# Side-chain swaps in a nanobody against a DinB-like protein

The starting design is a nanobody (VHH) modelled against a DinB-like domain-containing protein.

Target sequence: MLDIVNEIRKAFNGDAWHGNHVMQTLNNVQPENAFKHFSQNAHSIAEIALHLTSWTEEVSSRLSGNLAVEPEMGDWPAVSEKSPQAWEKIIFNFKIANEELIRLCENIKPNQWNDATKDERNDLGTGVTNAELLNGLIQHHAYHSGQIAILSKF

Starting design: QWQLVESGGGLVQAGGSLRLSCTASGFTISSYDLGWYRQTAGNEREWVAWIGILGSSIYADSVKGRFTISRDNAKNTVYLQMNSLKPEDTAVYYCAAMRFNKDTNYWEDYWGQGTPVTVSS

Predicted complex (target, then binder):
Amino acid sequence: MLDIVNEIRKAFNGDAWHGNHVMQTLNNVQPENAFKHFSQNAHSIAEIALHLTSWTEEVSSRLSGNLAVEPEMGDWPAVSEKSPQAWEKIIFNFKIANEELIRLCENIKPNQWNDATKDERNDLGTGVTNAELLNGLIQHHAYHSGQIAILSKF
Amino acid sequence: QWQLVESGGGLVQAGGSLRLSCTASGFTISSYDLGWYRQTAGNEREWVAWIGILGSSIYADSVKGRFTISRDNAKNTVYLQMNSLKPEDTAVYYCAAMRFNKDTNYWEDYWGQGTPVTVSS
């Protein structure tokens, strides 16, 4: 039986079957490259990392029983500070957000994983299940890790 | 006006323990991540530990298993419990409060003045 909490651990900093986990990908980024926009319409690695953190925090909020809303940090936080120290903070922020998500998930009872999240975007006021929500975040981590891996090579 | 004030540093023999405290005034720590850094003469500040708003913590490899960061939002204070101290831990220790401000797109940083720790062999 699939252990979905273990699956988010793998995507975050464990042994993912698709290759590198997100933390390994982020740690391979040279700080001086984290803020580059490699085309006018592309996000930088730092913007992608903040986007990952923003949605990790929103998923934690929804798993805690709160109504589905846009993340408090915003969908795509912009970045004005472009120093190695700013990159270090972005990495620590992402790491802490995922550690807090995992601790929250460890306290979700097995029978609660099929409970619907609260979502007023439909008439019933219900969203996807907690399991579907976390699985979506796992996919989101993998998707953006691939983008970061490619961008880090330029 | 904001302030972070560290205390609890001093001289200790190798293998000993110290507990550092850092108390904020002029702002509340409840919405900030908190960290401890250290610096030896002639070197850049080195990250030691970081604790999130909900209490999850991460540590530098050099201190894992020996140091514990904690926060007490009611006392507006962050702590670093340092056990099994080594001479290599000798440094000035700084606390920091950090938050990403989505309105300005900058990190809000508050830093203490530092407290010296000396570990003798």

Numbering runs sequentially along each chain, without an antibody scheme. The binder's CDR2 and framework Trp47 lie along a target helix, between Lys89 and Glu100. CDR3 reaches a target loop spanning Glu72 to Glu81 and also meets the helix, where binder Asp109 forms a salt bridge with target Lys89.

All structures here, and all gains or losses in binding, are computed estimates rather than measurements. Each trial is compared with the baseline, the best design so far.

## 1. N105R and W107Y

Binder Asn105 lies against target Ala78, Val79 and Ser80, pairing backbones with Ser80, while binder Trp107 touches target Lys89, Ile90 and Asn93. The binder with both swaps is predicted to be a far weaker hit than the baseline.

No reliable pose emerges. Arginine may crowd the loop, or tyrosine may cover too little of the helix. Neither swap is kept.

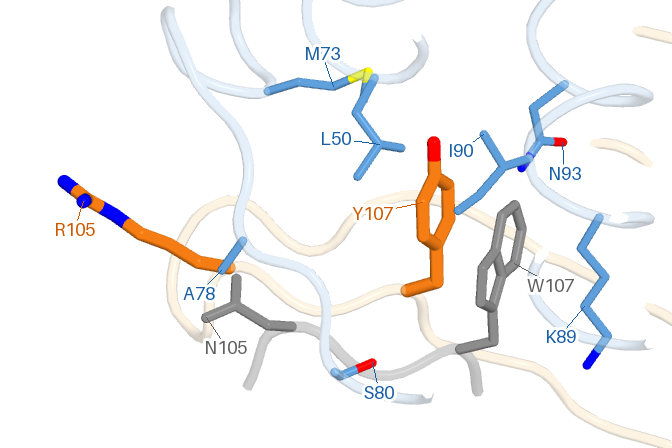
W107Y and N105R, with old side chains in gray, new ones in orange and target residues, including Ser80, Lys89 and Ile90, in blue. In every panel, a dashed line is a polar contact in that particular model; the discussion ignores those that don't recur across predictions.

## 2. N105F

Binder Asn105, beside target Ala78 to Ser80, now changes alone. For this variant, the modelled interface binds far worse.

Its placement is uncertain, and the swap is dropped. A rigid ring probably fits poorly where the backbones approach closely.

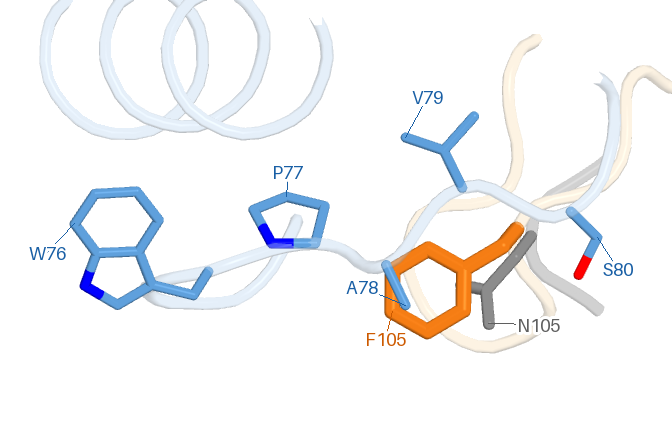
N105F overlaid on the earlier pose, near target Ala78, Val79 and Ser80.

## 3. I58E

Binder Ile58 in CDR2 rests on target Phe92, Lys95 and Ile96. The prediction for I58E is strongly unfavorable.

The variant has no dependable pose. Despite the nearby lysine, burying a carboxylate in this largely nonpolar patch is likely costly. Isoleucine stays.

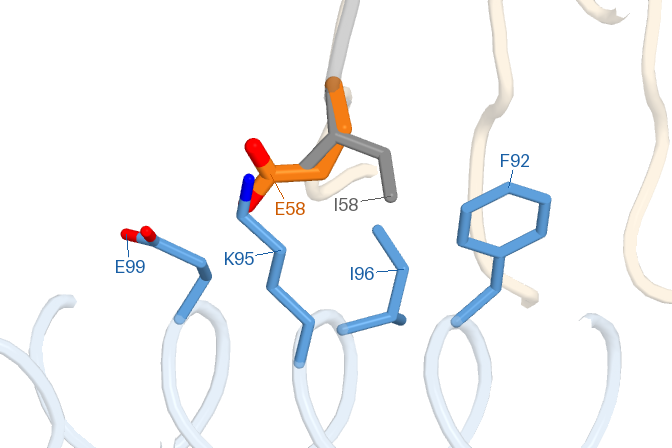
I58E overlaid on the earlier pose, near target Phe92, Lys95 and Ile96.

## 4. S56Y and K102L

Binder Ser56 touches target Glu99 and Glu100, and binder Lys102 touches target Glu72 and Met73. The variant shows greatly reduced predicted binding.

The complex is poorly defined, and both swaps are dropped. Tyrosine may be too large beside the helix, while leucine removes a positive charge near an acidic residue.

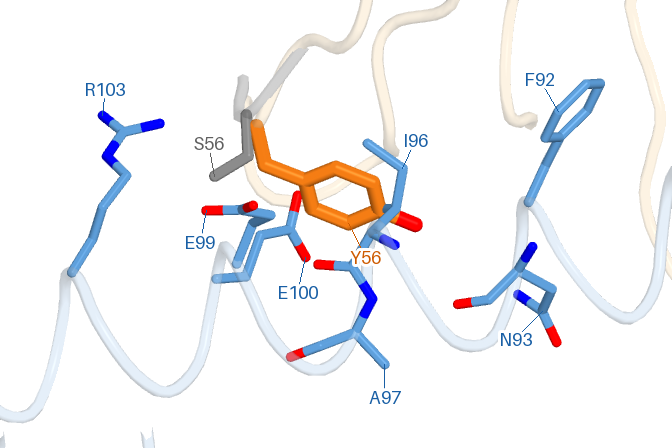
S56Y overlaid on the earlier pose, near target Glu99, Glu100 and Arg103.

## 5. L54F and S56R

Binder Leu54 leans on target Glu100, and binder Ser56 on Glu99 and Glu100. Together, the swaps seem to hurt predicted binding badly.

No clear pose results. Arginine would complement the glutamates in charge, so added bulk at either position is a likelier problem. The baseline stands.

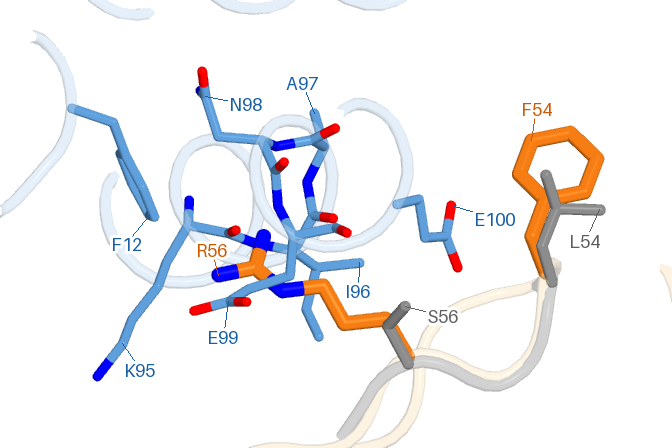
S56R and L54F overlaid on the earlier pose, near target Ile96, Glu99 and Glu100.

## 6. I58Y

Tyrosine replaces binder Ile58 against target Phe92, Lys95 and Ile96. Once this swap is made, the modelled interaction is severely undermined.

The binder cannot be placed reliably. The patch appears to prefer a compact aliphatic group to a long ring with a polar tip, and isoleucine stays.

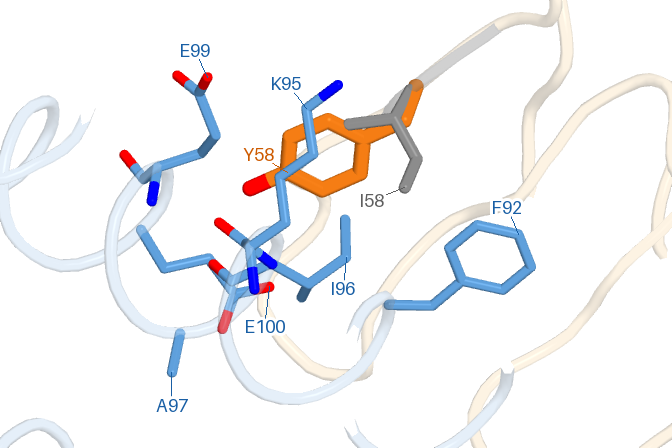
I58Y overlaid on the earlier pose, near target Phe92, Lys95 and Ile96.

## 7. I53L and S56Y

Binder Ile53 has no consistent target contact, while binder Ser56 meets target Glu99 and Glu100. This binder is expected to be a much weaker hit than the baseline.

Its pose is unresolved, and neither swap is kept. S56Y is shared with trial 4, which casts suspicion on it without isolating it.

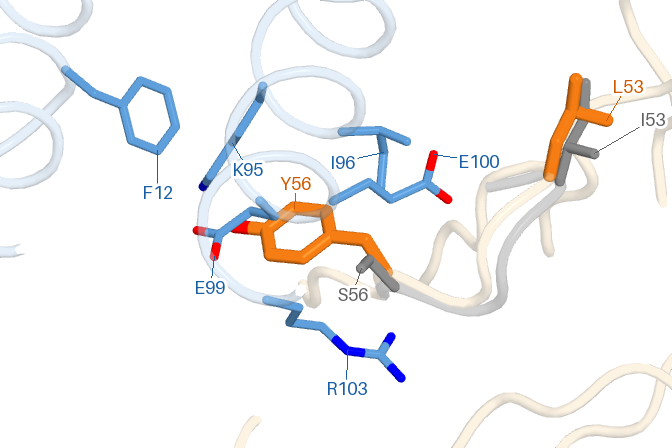
S56Y and I53L overlaid on the earlier pose, near target Glu99, Glu100 and Arg103.

## 8. S56Y and Y106F

Binder Ser56 sits by target Glu99 and Glu100, and binder Tyr106 by target Ser80 and Glu81. For this variant, the computed interface binds much worse.

No trustworthy pose appears. Crowding at position 56 again seems plausible, although losing the hydroxyl at 106 could contribute. Both swaps are dropped.

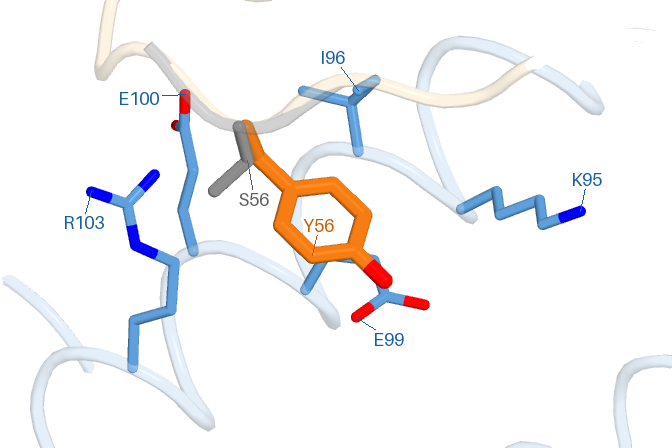
S56Y overlaid on the earlier pose, near target Ile96, Glu99 and Glu100.

## 9. W50R and I53E

Binder Trp50 lies against target Lys89 and Phe92, while binder Ile53 makes no lasting contact. The pair is predicted to be highly unfavorable.

The binder finds no settled position. Arginine removes a broad aromatic face and brings positive charge near a lysine, a plausible cost, though I53E may also matter. The starting design remains the baseline.

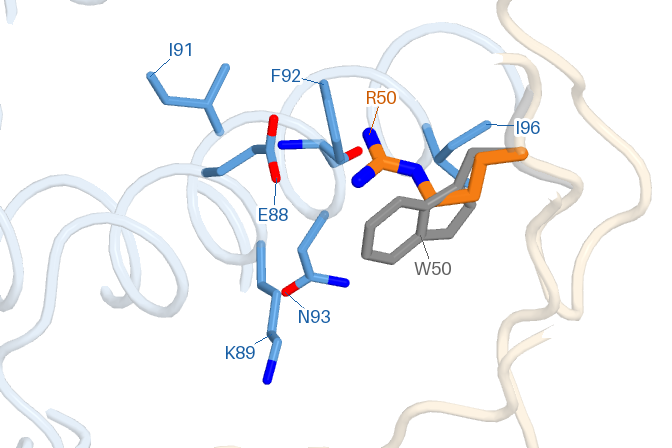
W50R overlaid on the earlier pose, near target Lys89, Phe92 and Asn93.

## 10. S56A and F100W

Binder Ser56 touches target Glu99 and Glu100, and binder Phe100 touches target Leu50 and Pro77. The variant shows improved predicted binding and becomes the baseline.

Ala56 keeps the serine's neighbors, while Trp100 keeps the phenylalanine's and adds target Met73. The backbone of binder Ile53 gains a hydrogen bond to target Glu100, and binder Trp50 loses touch with target Lys89. The larger ring may fill its nonpolar site better, and alanine may let CDR2 settle closer. Neither swap can be credited alone.

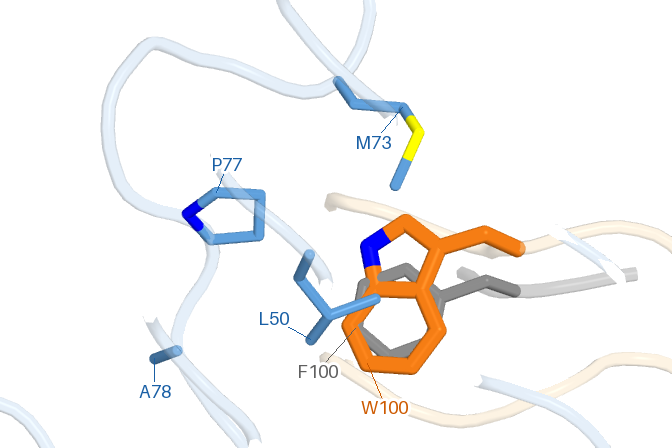
F100W with target Leu50, Met73, Pro77 and Ala78.

## 11. N105G and Y106N

Binder Asn105 now touches target Ala78 and pairs backbones with Ser80, while binder Tyr106 lies against target Ser80 and Glu81. These swaps seem to help predicted binding, and both are carried forward.

Gly105 retains the pairing and adds further backbone hydrogen bonding to Ser80. Asn106 touches and hydrogen-bonds to Glu81, and binder Lys102 gains a hydrogen bond to the backbone of target Glu72. Glycine's small size and flexibility may let the loops fit more closely, though its share is not isolated.

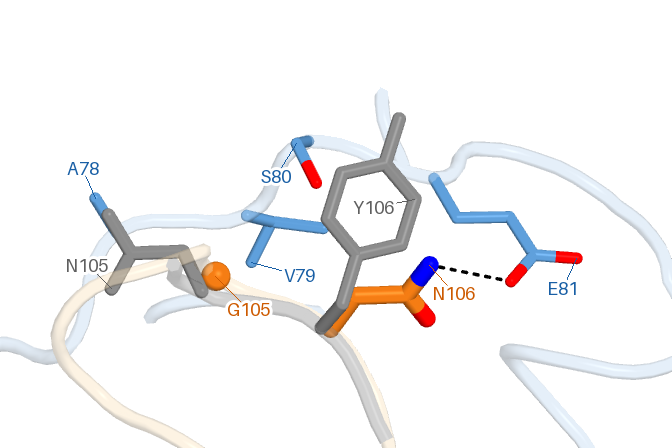
N105G and Y106N with target Ala78, Val79, Ser80 and Glu81.

## 12. I53L and D109Q

Binder Ile53 hydrogen-bonds through its backbone to target Glu100, and binder Asp109 forms the salt bridge with target Lys89. With both swaps made, the predicted interaction is sharply undermined.

Leu53 keeps the backbone bond, but Gln109 offers Lys89 only a neutral hydrogen bond. Binder Trp100 loses target Leu50, and binder Lys102 loses target Met73 and its bond to Glu72. Binder Asn106 and Trp107 gain a hydrogen bond to target Ser80 and contact with Met73, respectively. Losing the charge pair may unsettle CDR3, although I53L cannot be cleared. Neither swap is kept.

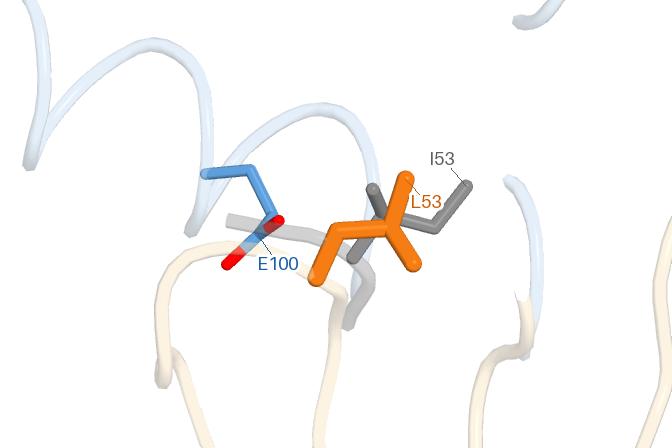
I53L with target Glu100.

## 13. I58Y and W107G

Binder Ile58 now touches target Lys95 and Ile96, and binder Trp107 covers target Lys89, Ile90 and Asn93. This binder is computed to be a far weaker hit than the baseline.

It lacks a credible pose and is set aside. I58Y already fares badly alone, and removing the tryptophan ring probably leaves a gap as well.

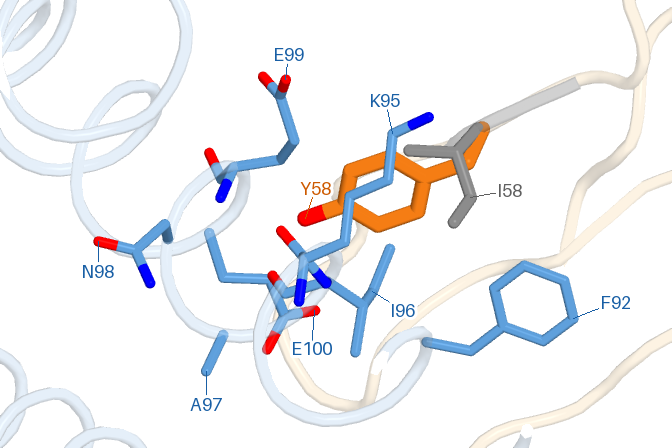
I58Y overlaid on the earlier pose, near target Phe92, Lys95 and Ile96.

## 14. G52N and G105H

Binder Gly52 grazes target Ile96 and Glu100, and binder Gly105 hydrogen-bonds through its backbone to target Ser80. For this variant, the interface is predicted to bind far worse.

The pose is indeterminate. Either new side chain could obstruct a close approach or restrict a backbone turn, and both glycines stay.

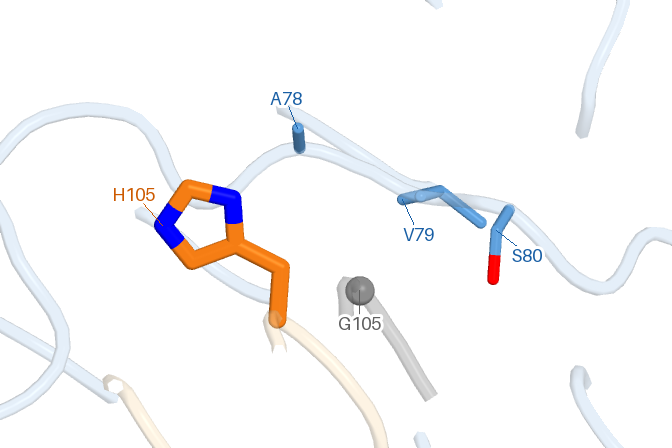
G105H overlaid on the earlier pose, near target Ala78, Val79 and Ser80.

## 15. G52P and S57E

Binder Gly52 and Ser57 both brush target Ile96, and Gly52 also skims target Glu100. The computed effect of these swaps is strongly unfavorable.

No firm pose emerges, and such light contacts do not explain the loss. Proline may distort CDR2, or glutamate may be repelled by the helix's acidic residues. The baseline stands.

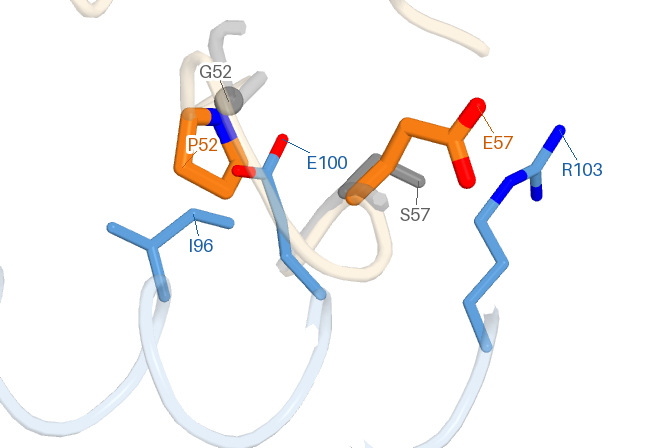
G52P and S57E overlaid on the earlier pose, near target Ile96, Glu100 and Arg103.

## 16. I58N and G105P

Binder Ile58 rests on target Lys95 and Ile96, while binder Gly105 pairs backbones with target Ser80. The swaps seem to hurt modelled binding severely.

Placement is unreliable, and both are dropped. Asparagine gives up nonpolar surface, while proline constrains the backbone and lacks an amide hydrogen. Either could explain the result.

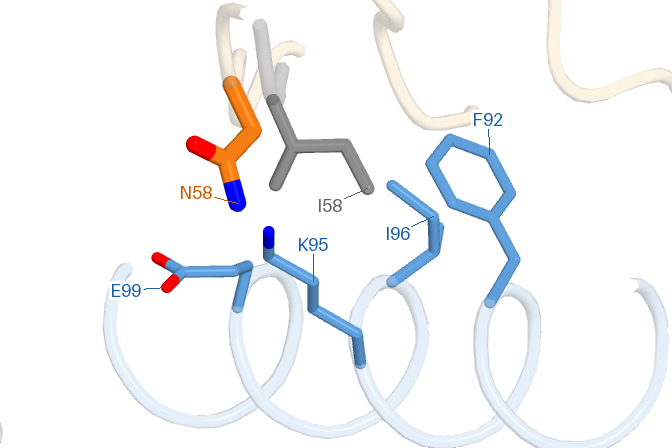
I58N with target Phe92, Lys95, Ile96 and Glu99.

## 17. N106K

Binder Asn106 touches and hydrogen-bonds to target Glu81. Once N106K is made, the predicted interaction is strengthened, and the variant becomes the baseline.

Lys106 lies against Glu81 without that hydrogen bond. Binder Trp50 gains target Asn93. Binder Trp100 trades target Met73 for a hydrogen bond to the Ala78 backbone, and binder Lys102 trades its bond to target Glu72 for contact with Pro77. Attraction between lysine and glutamate may help, although no salt bridge appears between them.

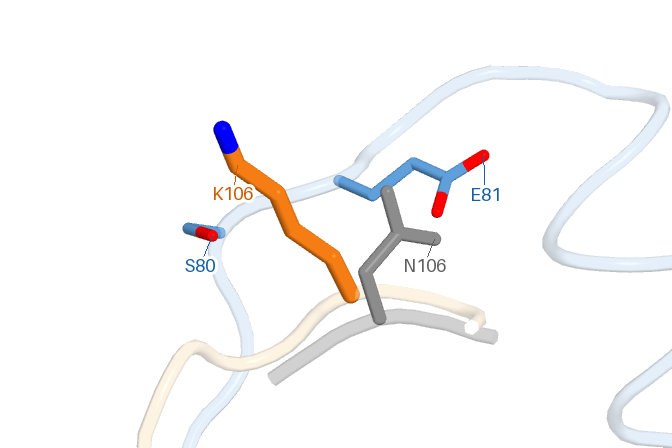
N106K with target Ser80 and Glu81.

## 18. L54G and W100Y

Binder Leu54 touches target Glu100 and hydrogen-bonds to it through the backbone. Binder Trp100 nestles among target Leu50, Val79 and Ile90 and bonds to the Ala78 backbone. The variant shows greatly reduced predicted binding.

No convincing pose remains. Glycine may loosen CDR2, and tyrosine may not reproduce the indole's reach and hydrogen bond geometry. Neither swap is kept.

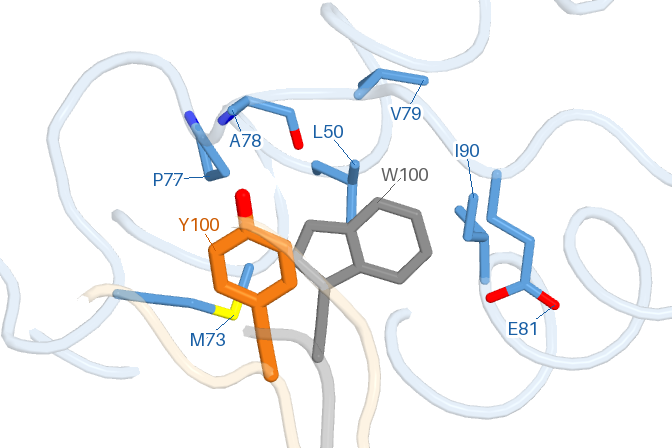
W100Y overlaid on the earlier pose, near target Leu50, Ala78, Val79 and Ile90.

## The best design and what the target favors

The best design comes from trial 17. It carries S56A, F100W, N105G and Y106K relative to the start and is predicted to bind far better, with a confidently modelled interface.

Final design: QWQLVESGGGLVQAGGSLRLSCTASGFTISSYDLGWYRQTAGNEREWVAWIGILGASIYADSVKGRFTISRDNAKNTVYLQMNSLKPEDTAVYYCAAMRWNKDTGKWEDYWGQGTPVTVSS

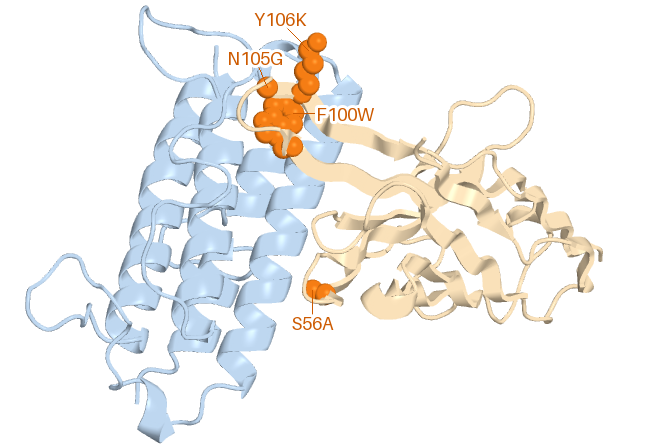
The final complex, with the target in pale blue, the binder in pale orange and side chains that differ from the start as orange spheres.

Along the helix, the predictions favor nonpolar cover for target Phe92 and Ile96, supplied by binder Trp47, Trp50 and a compact Ile58. Near target Glu100, they favor a small residue at binder position 56, with the backbone of residues 53 to 56 providing hydrogen bonds.

In CDR3, they favor large aromatics at binder positions 100 and 107, both reaching target Ile90, and glycine at 105 for backbone pairing with target Ser80 and Glu81. They also favor complementary charges: binder Lys106 beside target Glu81, and binder Asp109 against target Lys89.

The clearest things to avoid, each predicted from a single swap, are glutamate or tyrosine at binder position 58 and phenylalanine at 105. Paired swaps argue less directly against bulk at 56, replacing Gly52, giving up the tryptophans at 50, 100 or 107, and neutralizing Asp109.